Researcher: The target is a bacterial anti-sigma factor antagonist: MNLVFDIIKISQVTTDKLDYATIIFKALLPKKVDIDNSKDLWIFFKTLISGGALKIYVDLKELEYIDSSGIGVMINTAKVIRKQNGDIVLANVSDEIKYIFKVINLENFIKIYKTEVEALKTFRYVG

The starting minibinder is: MFEKLAKLWQKLEETDDFDELIEEVEEYEEEVEEDGELSEDEIIVLLNMAKHLKRKIKKKKAAQ

Folding the sequences together gives this model.
């Protein structure tokens, strides 16, 4: 799977202990997310959350196709991370993918922003 | 490096050889520390997640 991860700091990381509330995990989805790779995508998100991630930003700028298995991964990720008081947000969705998300009401469950800047702003306020 | 960590995490669900898996995670930790392309923040996060994985492996081993 061609998933690209990056780490975005909200503020200078402390020297004594890691505070995941100050760290955003960025995932750039590949062109296609379907039954062939959705399990691997789920494992990546589950690993982030199990490792302590509280803030996941998913960049959809390369995403051209997603099916019910990929959508299920996004929903499950949101459910799991929210139990730990975290969240997952999406950005850079194409009009075609946005239409699919609208038909299934995904926007009522997961926040979708126009731009990366807008998505990252939602995570910049800590407590 | 995250892809390798995720594969190690998945192995916890698939193996009963927990001592070998702990050794693999420790080798991964050394690779992270020696990787010249990782930023300091990436190193800190990856090592912390590897530490969490080792804690889970030890807990699962103790439950057997």
């Amino acid at each position: 799977m061609n998933l690209v991860f990056d780490i975005i700091k909200i503020s200078q990381v402390t020297t004594d202990k890691l505070d995941y509330a100050t760290i955003i995990f960025k995932a750039l989805l590949p062109k296609k997310v379907d039954i062939d790779n959705s399990k691997d995508l789920w494992i990546f998100f589950k690993t982030l959350i199990s490792g302590g991630a509280l803030k996941i930003y998913v960049d959809l700028k390369e995403l051209e196709y997603i099916d019910s298995s990929g959508i299920g991964v996004m929903i499950n990720t949101a459910k799991v991370i929210r139990k730990q008081n975290g969240d997952i947000v999406l950005a850079n969705v194409s009009d075609e993918i946005k239409y699919i998300f609208k038909v299934i009401n995904l926007e009522n469950f997961i926040k979708i922003y126009k731009t990366e800047v807008e998505a990252l702003k939602t995570f910049r306020y800590v407590g | 490096m995250f892809e390798k960590l995720a594969k190690l995490w998945q192995k916890l669900e698939e193996t009963d050889d927990f001592d070998e898996l702990i050794e693999e995670v420790e080798e991964y930790e050394e690779e992270v520390e020696e990787d010249g392309e990782l930023s300091e923040d990436e190193i800190i996060v990856l090592l912390n997640m590897a530490k969490h994985l080792k804690r889970k492996i030890k807990k699962k081993k103790a439950a057997q």

Modeller: All structures and effects on binding here are computed, not measured.

Researcher: Is a design swapping the binder's leucine 5 to arginine and glutamate 13 to leucine predicted to bind better?

Modeller: No, worse. Neither it nor the start is placed reliably on the target, so contacts offer no explanation.

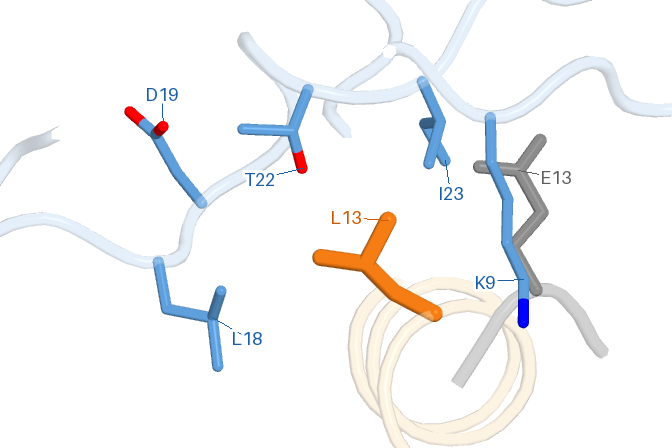
Glutamate 13 to leucine near target Lys9, Leu18 and Ile23, with the old binder overlaid on the new pose; old side chains are gray, new ones orange and target residues blue. Here and below, any dashes link polar atoms that lie close in one sampled model; the discussion ignores those that don't recur across predictions.

Researcher: Would predicted binding be better or worse after leucine 46 to tyrosine and histidine 52 to arginine?

Modeller: Better, making this the incumbent. A credible pose emerges, with both residues on helix 3. Tyr46 grazes target Ile7, while Arg52 lies against target Gly51 and hydrogen-bonds to its backbone. Arginine's reach may suit that exposed backbone, though either swap could be responsible.

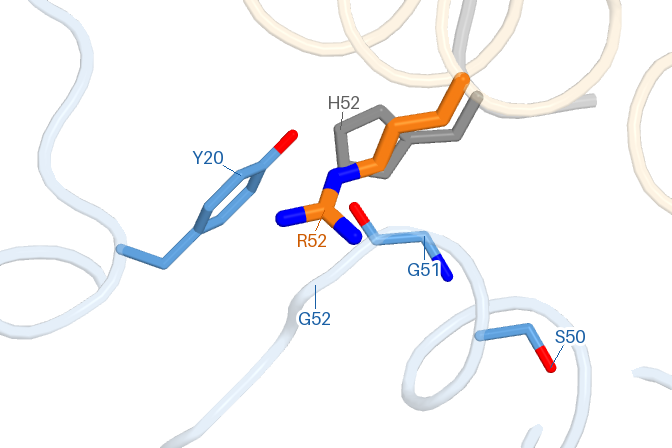
Histidine 52 to arginine, with target Tyr20, Ser50, Gly51 and Gly52.

Researcher: Is phenylalanine 2 to alanine with tryptophan 9 to phenylalanine a predicted downgrade?

Modeller: Yes, a large one, and the pose becomes uncertain. On the incumbent's helix 1, Phe2 nestles against target Phe5, Phe44, Thr47 and Leu48, and Trp9 covers target Thr47, Ser50 and Gly51. Alanine probably leaves that first, greasy patch bare, but this design cannot separate the swaps.

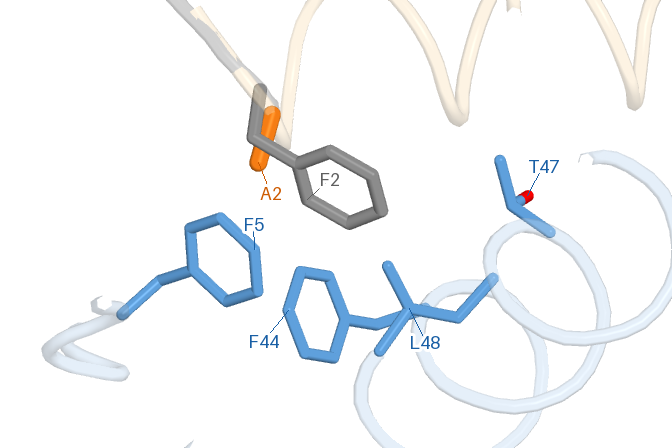
Phenylalanine 2 to alanine, with target Phe5, Phe44, Thr47 and Leu48.

Researcher: Is phenylalanine 2 to glutamine with glutamine 10 to tryptophan expected to keep, gain or lose binding?

Modeller: Likely to lose a great deal, with no dependable pose. Polar glutamine seems a poor substitute for Phe2's ring, and tryptophan may be too bulky where Gln10 meets target Ile43.

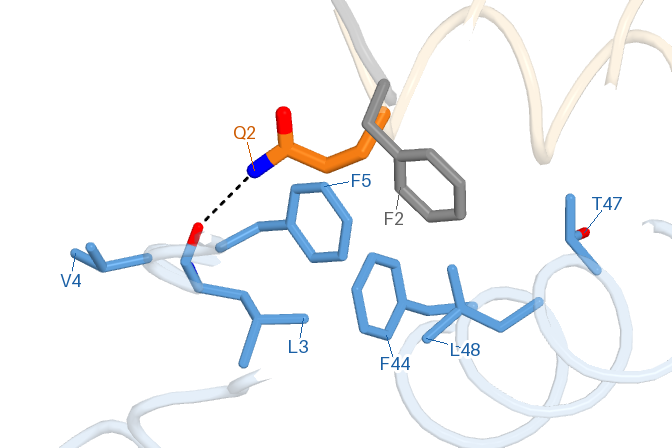
Phenylalanine 2 to glutamine, with target Phe5, Phe44, Thr47 and Leu48.

Researcher: Should I prioritize alanine 6 to aspartate with asparagine 48 to arginine?

Modeller: No, predicted binding falls and the placement turns doubtful. The incumbent's Ala6 sits against target Phe44 and Thr47, while Asn48 touches target Leu18 and hydrogen-bonds to target Tyr20. Both swaps bring charge to largely nonpolar surfaces, which may be the cost.

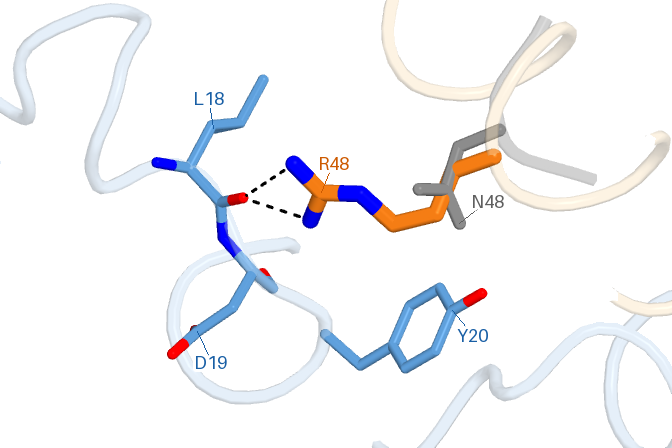
Asparagine 48 to arginine, with target Leu18, Asp19 and Tyr20.

Researcher: Does tryptophan 9 to leucine with asparagine 48 to isoleucine weaken or strengthen the modelled association?

Modeller: It weakens it sharply, leaving no clear pose. Leucine lacks a flat ring to lay over target Gly51, and isoleucine cannot make Asn48's hydrogen bond. Either might matter.

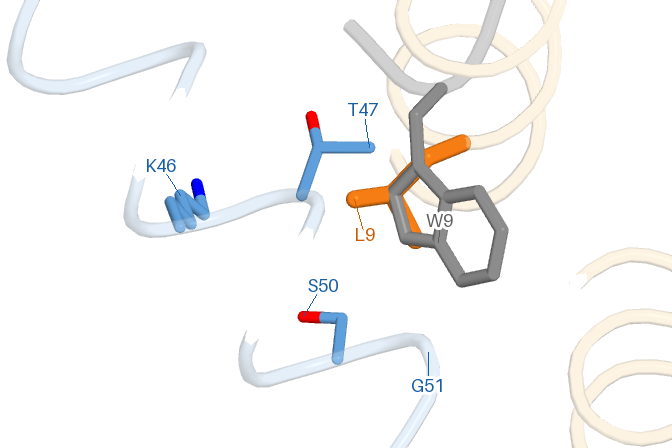
Tryptophan 9 to leucine, with target Lys46, Thr47, Ser50 and Gly51.

Researcher: Is tryptophan 9 to phenylalanine alone predicted to give a better binder?

Modeller: Yes, and it becomes the incumbent. Phe9 covers the same target Thr47, Ser50 and Gly51. Binder Arg52 now hydrogen-bonds to the backbone of target Ser50 and touches Gly52, and binder Lys56 reaches Ser50, although Asn48 loses its hydrogen bond. The smaller ring may let the helices settle better. This also implicates Ala2 in the earlier paired loss.

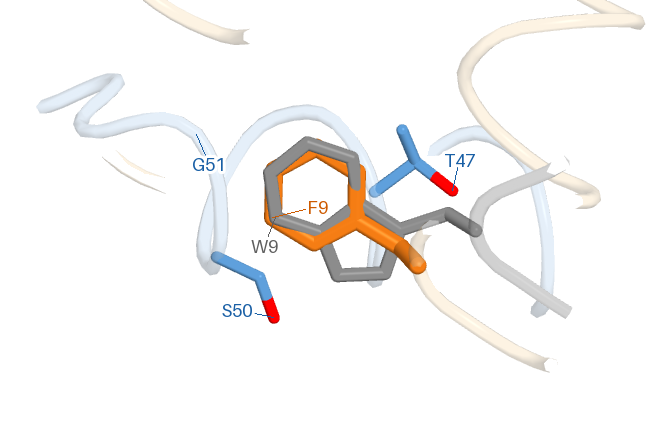
Tryptophan 9 to phenylalanine, with target Thr47, Ser50 and Gly51.

Researcher: Would the binder be expected to bind better or worse after phenylalanine 2 to valine?

Modeller: Much worse. Val2 touches target Phe5 and Phe44 but gives up Thr47 and Leu48. Binder Leu5 picks up Thr47, while Gln10 and Lys56 lose their contacts. Valine is hydrophobic too, so the ring's size and shape appear to matter.

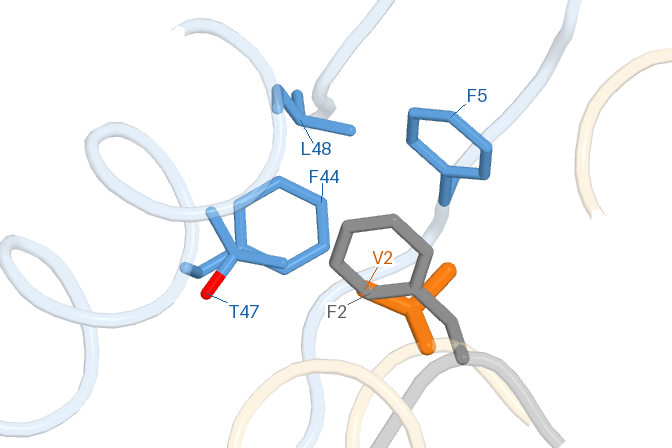
Phenylalanine 2 to valine, with target Phe5, Phe44, Thr47 and Leu48.

Researcher: Should glutamine 10 to alanine with asparagine 48 to glutamate count as a downgrade?

Modeller: Yes, a predicted downgrade. Ala10 only skims target Ile43, where glutamine rests against it. Glu48 adds target Tyr20 to its Leu18 contact, and Arg52's hydrogen bond moves from target Ser50 to Gly51. Thinner packing or a charge beside leucine could explain the loss.

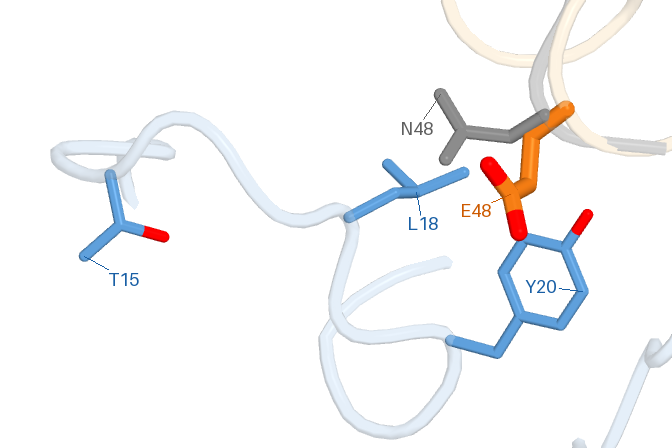
Asparagine 48 to glutamate, with target Thr15, Leu18 and Tyr20.

Researcher: Is glutamine 10 to leucine with valine 45 to tyrosine expected to keep, gain or lose binding?

Modeller: Likely to lose heavily, and the pose is unresolved. Val45 fits against target Ile7 and Phe25, where tyrosine may be too large. Replacing Gln10 beside target Ile43 could also contribute.

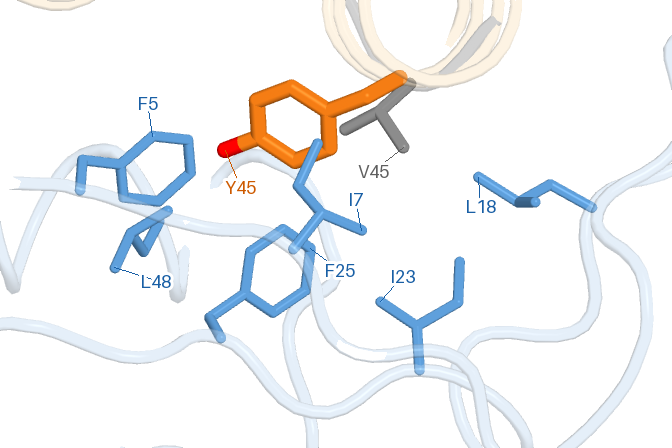
Valine 45 to tyrosine, overlaid on the earlier pose, with target Phe5, Ile7, Leu18 and Phe25.

Researcher: Should I prioritize glutamate 13 to leucine with glutamate 42 to proline?

Modeller: No, predicted binding drops steeply and no trustworthy pose remains. Leucine cannot form Glu13's salt bridge with target Lys46. Glu42 only brushes target Ile7, but proline there could distort helix 3.

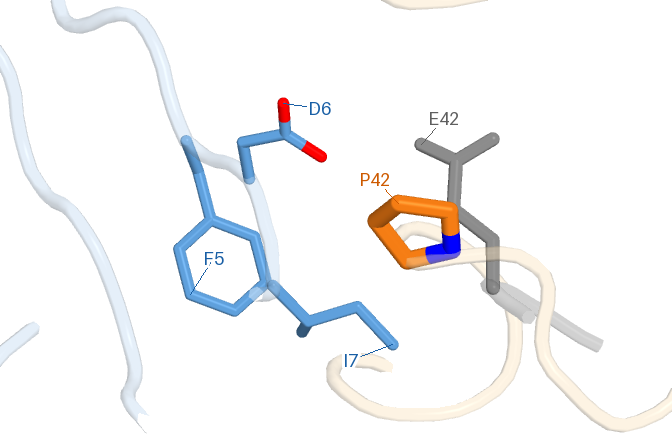
Glutamate 42 to proline, with target Phe5, Asp6 and Ile7.

Researcher: Do isoleucine 44 to alanine and asparagine 48 to alanine weaken or strengthen the modelled association?

Modeller: They strengthen it, giving a new incumbent. Both original residues lean on target Leu18; Ala48 still does, while Ala44 hardly reaches it. No contact is gained, so the cause is unclear. Small, helix-favoring residues may fit more easily, consistent with the losses in designs carrying arginine, isoleucine or glutamate at 48.

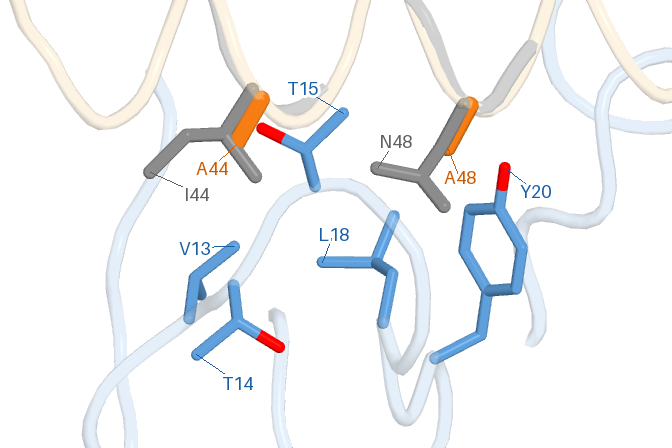
Isoleucine 44 and asparagine 48 to alanine, with target Thr15, Leu18 and Tyr20.

Researcher: Is glutamate 23 to lysine with glutamate 42 to histidine predicted to bind better?

Modeller: Yes, and both carry forward. Position 23, on helix 2, has no lasting target contact either way. His42 keeps glutamate's contact with target Ile7, adds Phe5 and hydrogen-bonds to the Phe5 backbone. Binder Asp41 shifts its packing from target Lys9 to Ile7, Val45 gains target Phe5, and Met49 loses packing against target Tyr20. Histidine seems the likelier contributor, but it isn't isolated.

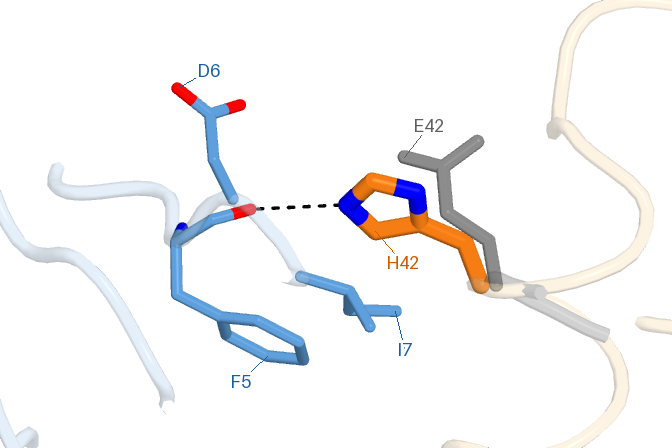
Glutamate 42 to histidine, with target Phe5, Asp6 and Ile7.

Researcher: Would predicted binding be better or worse after phenylalanine 2 to tryptophan and valine 45 to phenylalanine?

Modeller: Far worse, with no convincing pose. The incumbent's Val45 is enclosed by target Phe5, Ile7, Leu18 and Phe25, and Phe2 already spans its own patch. Larger rings may overfill either site.

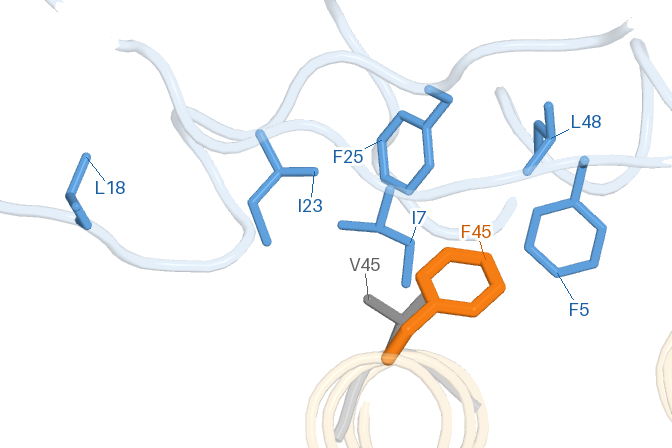
Valine 45 to phenylalanine, with target Phe5, Ile7, Leu18 and Phe25.

Researcher: Is tyrosine 28 to phenylalanine a downgrade from the incumbent?

Modeller: No, a predicted upgrade, so it takes over. Neither residue on helix 2 steadily touches the target, though binder Leu5 gains target Thr47. Removing the hydroxyl might improve the binder's internal packing, but the contacts don't establish that.

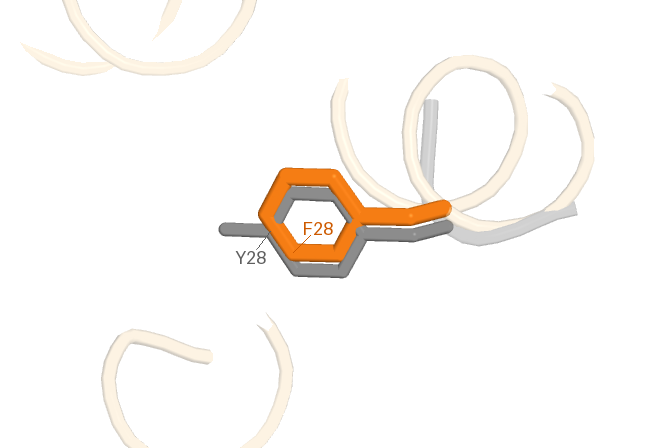
Tyrosine 28 to phenylalanine, with no target residue close enough to draw.

Researcher: Is isoleucine 22 to methionine with glutamate 27 to arginine expected to keep, gain or lose binding?

Modeller: Likely to keep it, and the incumbent stays. Both helix 2 positions lack steady target contacts before and after, which may explain the similarity.

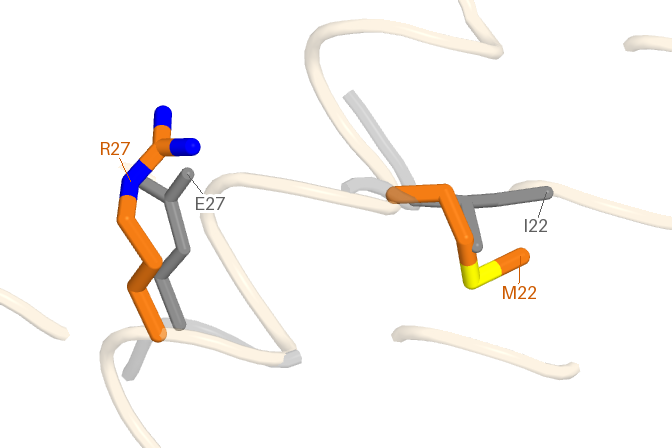
Isoleucine 22 to methionine and glutamate 27 to arginine, with no target residue close enough to draw.

Researcher: Which design is best overall?

Modeller: The one carrying Phe9, Lys23, Phe28, His42, Ala44, Tyr46, Ala48 and Arg52. It has a confidently modelled interface and is predicted to bind far better than the start: MFEKLAKLFQKLEETDDFDELIKEVEEFEEEVEEDGELSEDHIAVYLAMAKRLKRKIKKKKAAQ

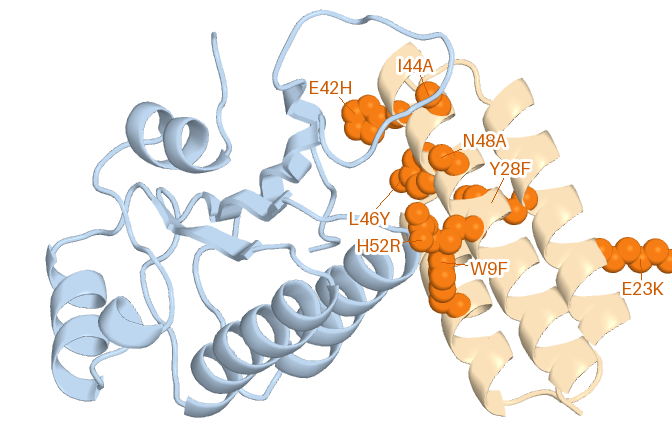
The final complex, with the target pale blue, the binder pale orange and side chains that differ from the start as orange spheres.

Researcher: What does this target want from a binder?

Modeller: The predictions favor a closely fitted hydrophobic face on helices 1 and 3. Single swaps give the clearest evidence: phenylalanine at 2 against target Phe5, Phe44, Thr47 and Leu48, and at 9 over target Thr47, Ser50 and Gly51. Paired swaps suggest compact Val45 among the target's hydrophobic strand residues, alanines at 6, 44 and 48, and Gln10 beside target Ile43.

Polar contacts complete the final model: binder Glu13 pairs with target Lys46, Asp41 with target Lys9, and His42 with the target Phe5 backbone. Binder Met49 lies on target Phe25 and Leu48, its backbone hydrogen-bonding to target Tyr20, while Arg52 covers target Gly51 and Gly52.

The predictions argue against replacing Phe2 and, less certainly, against aromatic rings at 45, charges at 6 or 48, leucine at 13 and proline at 42.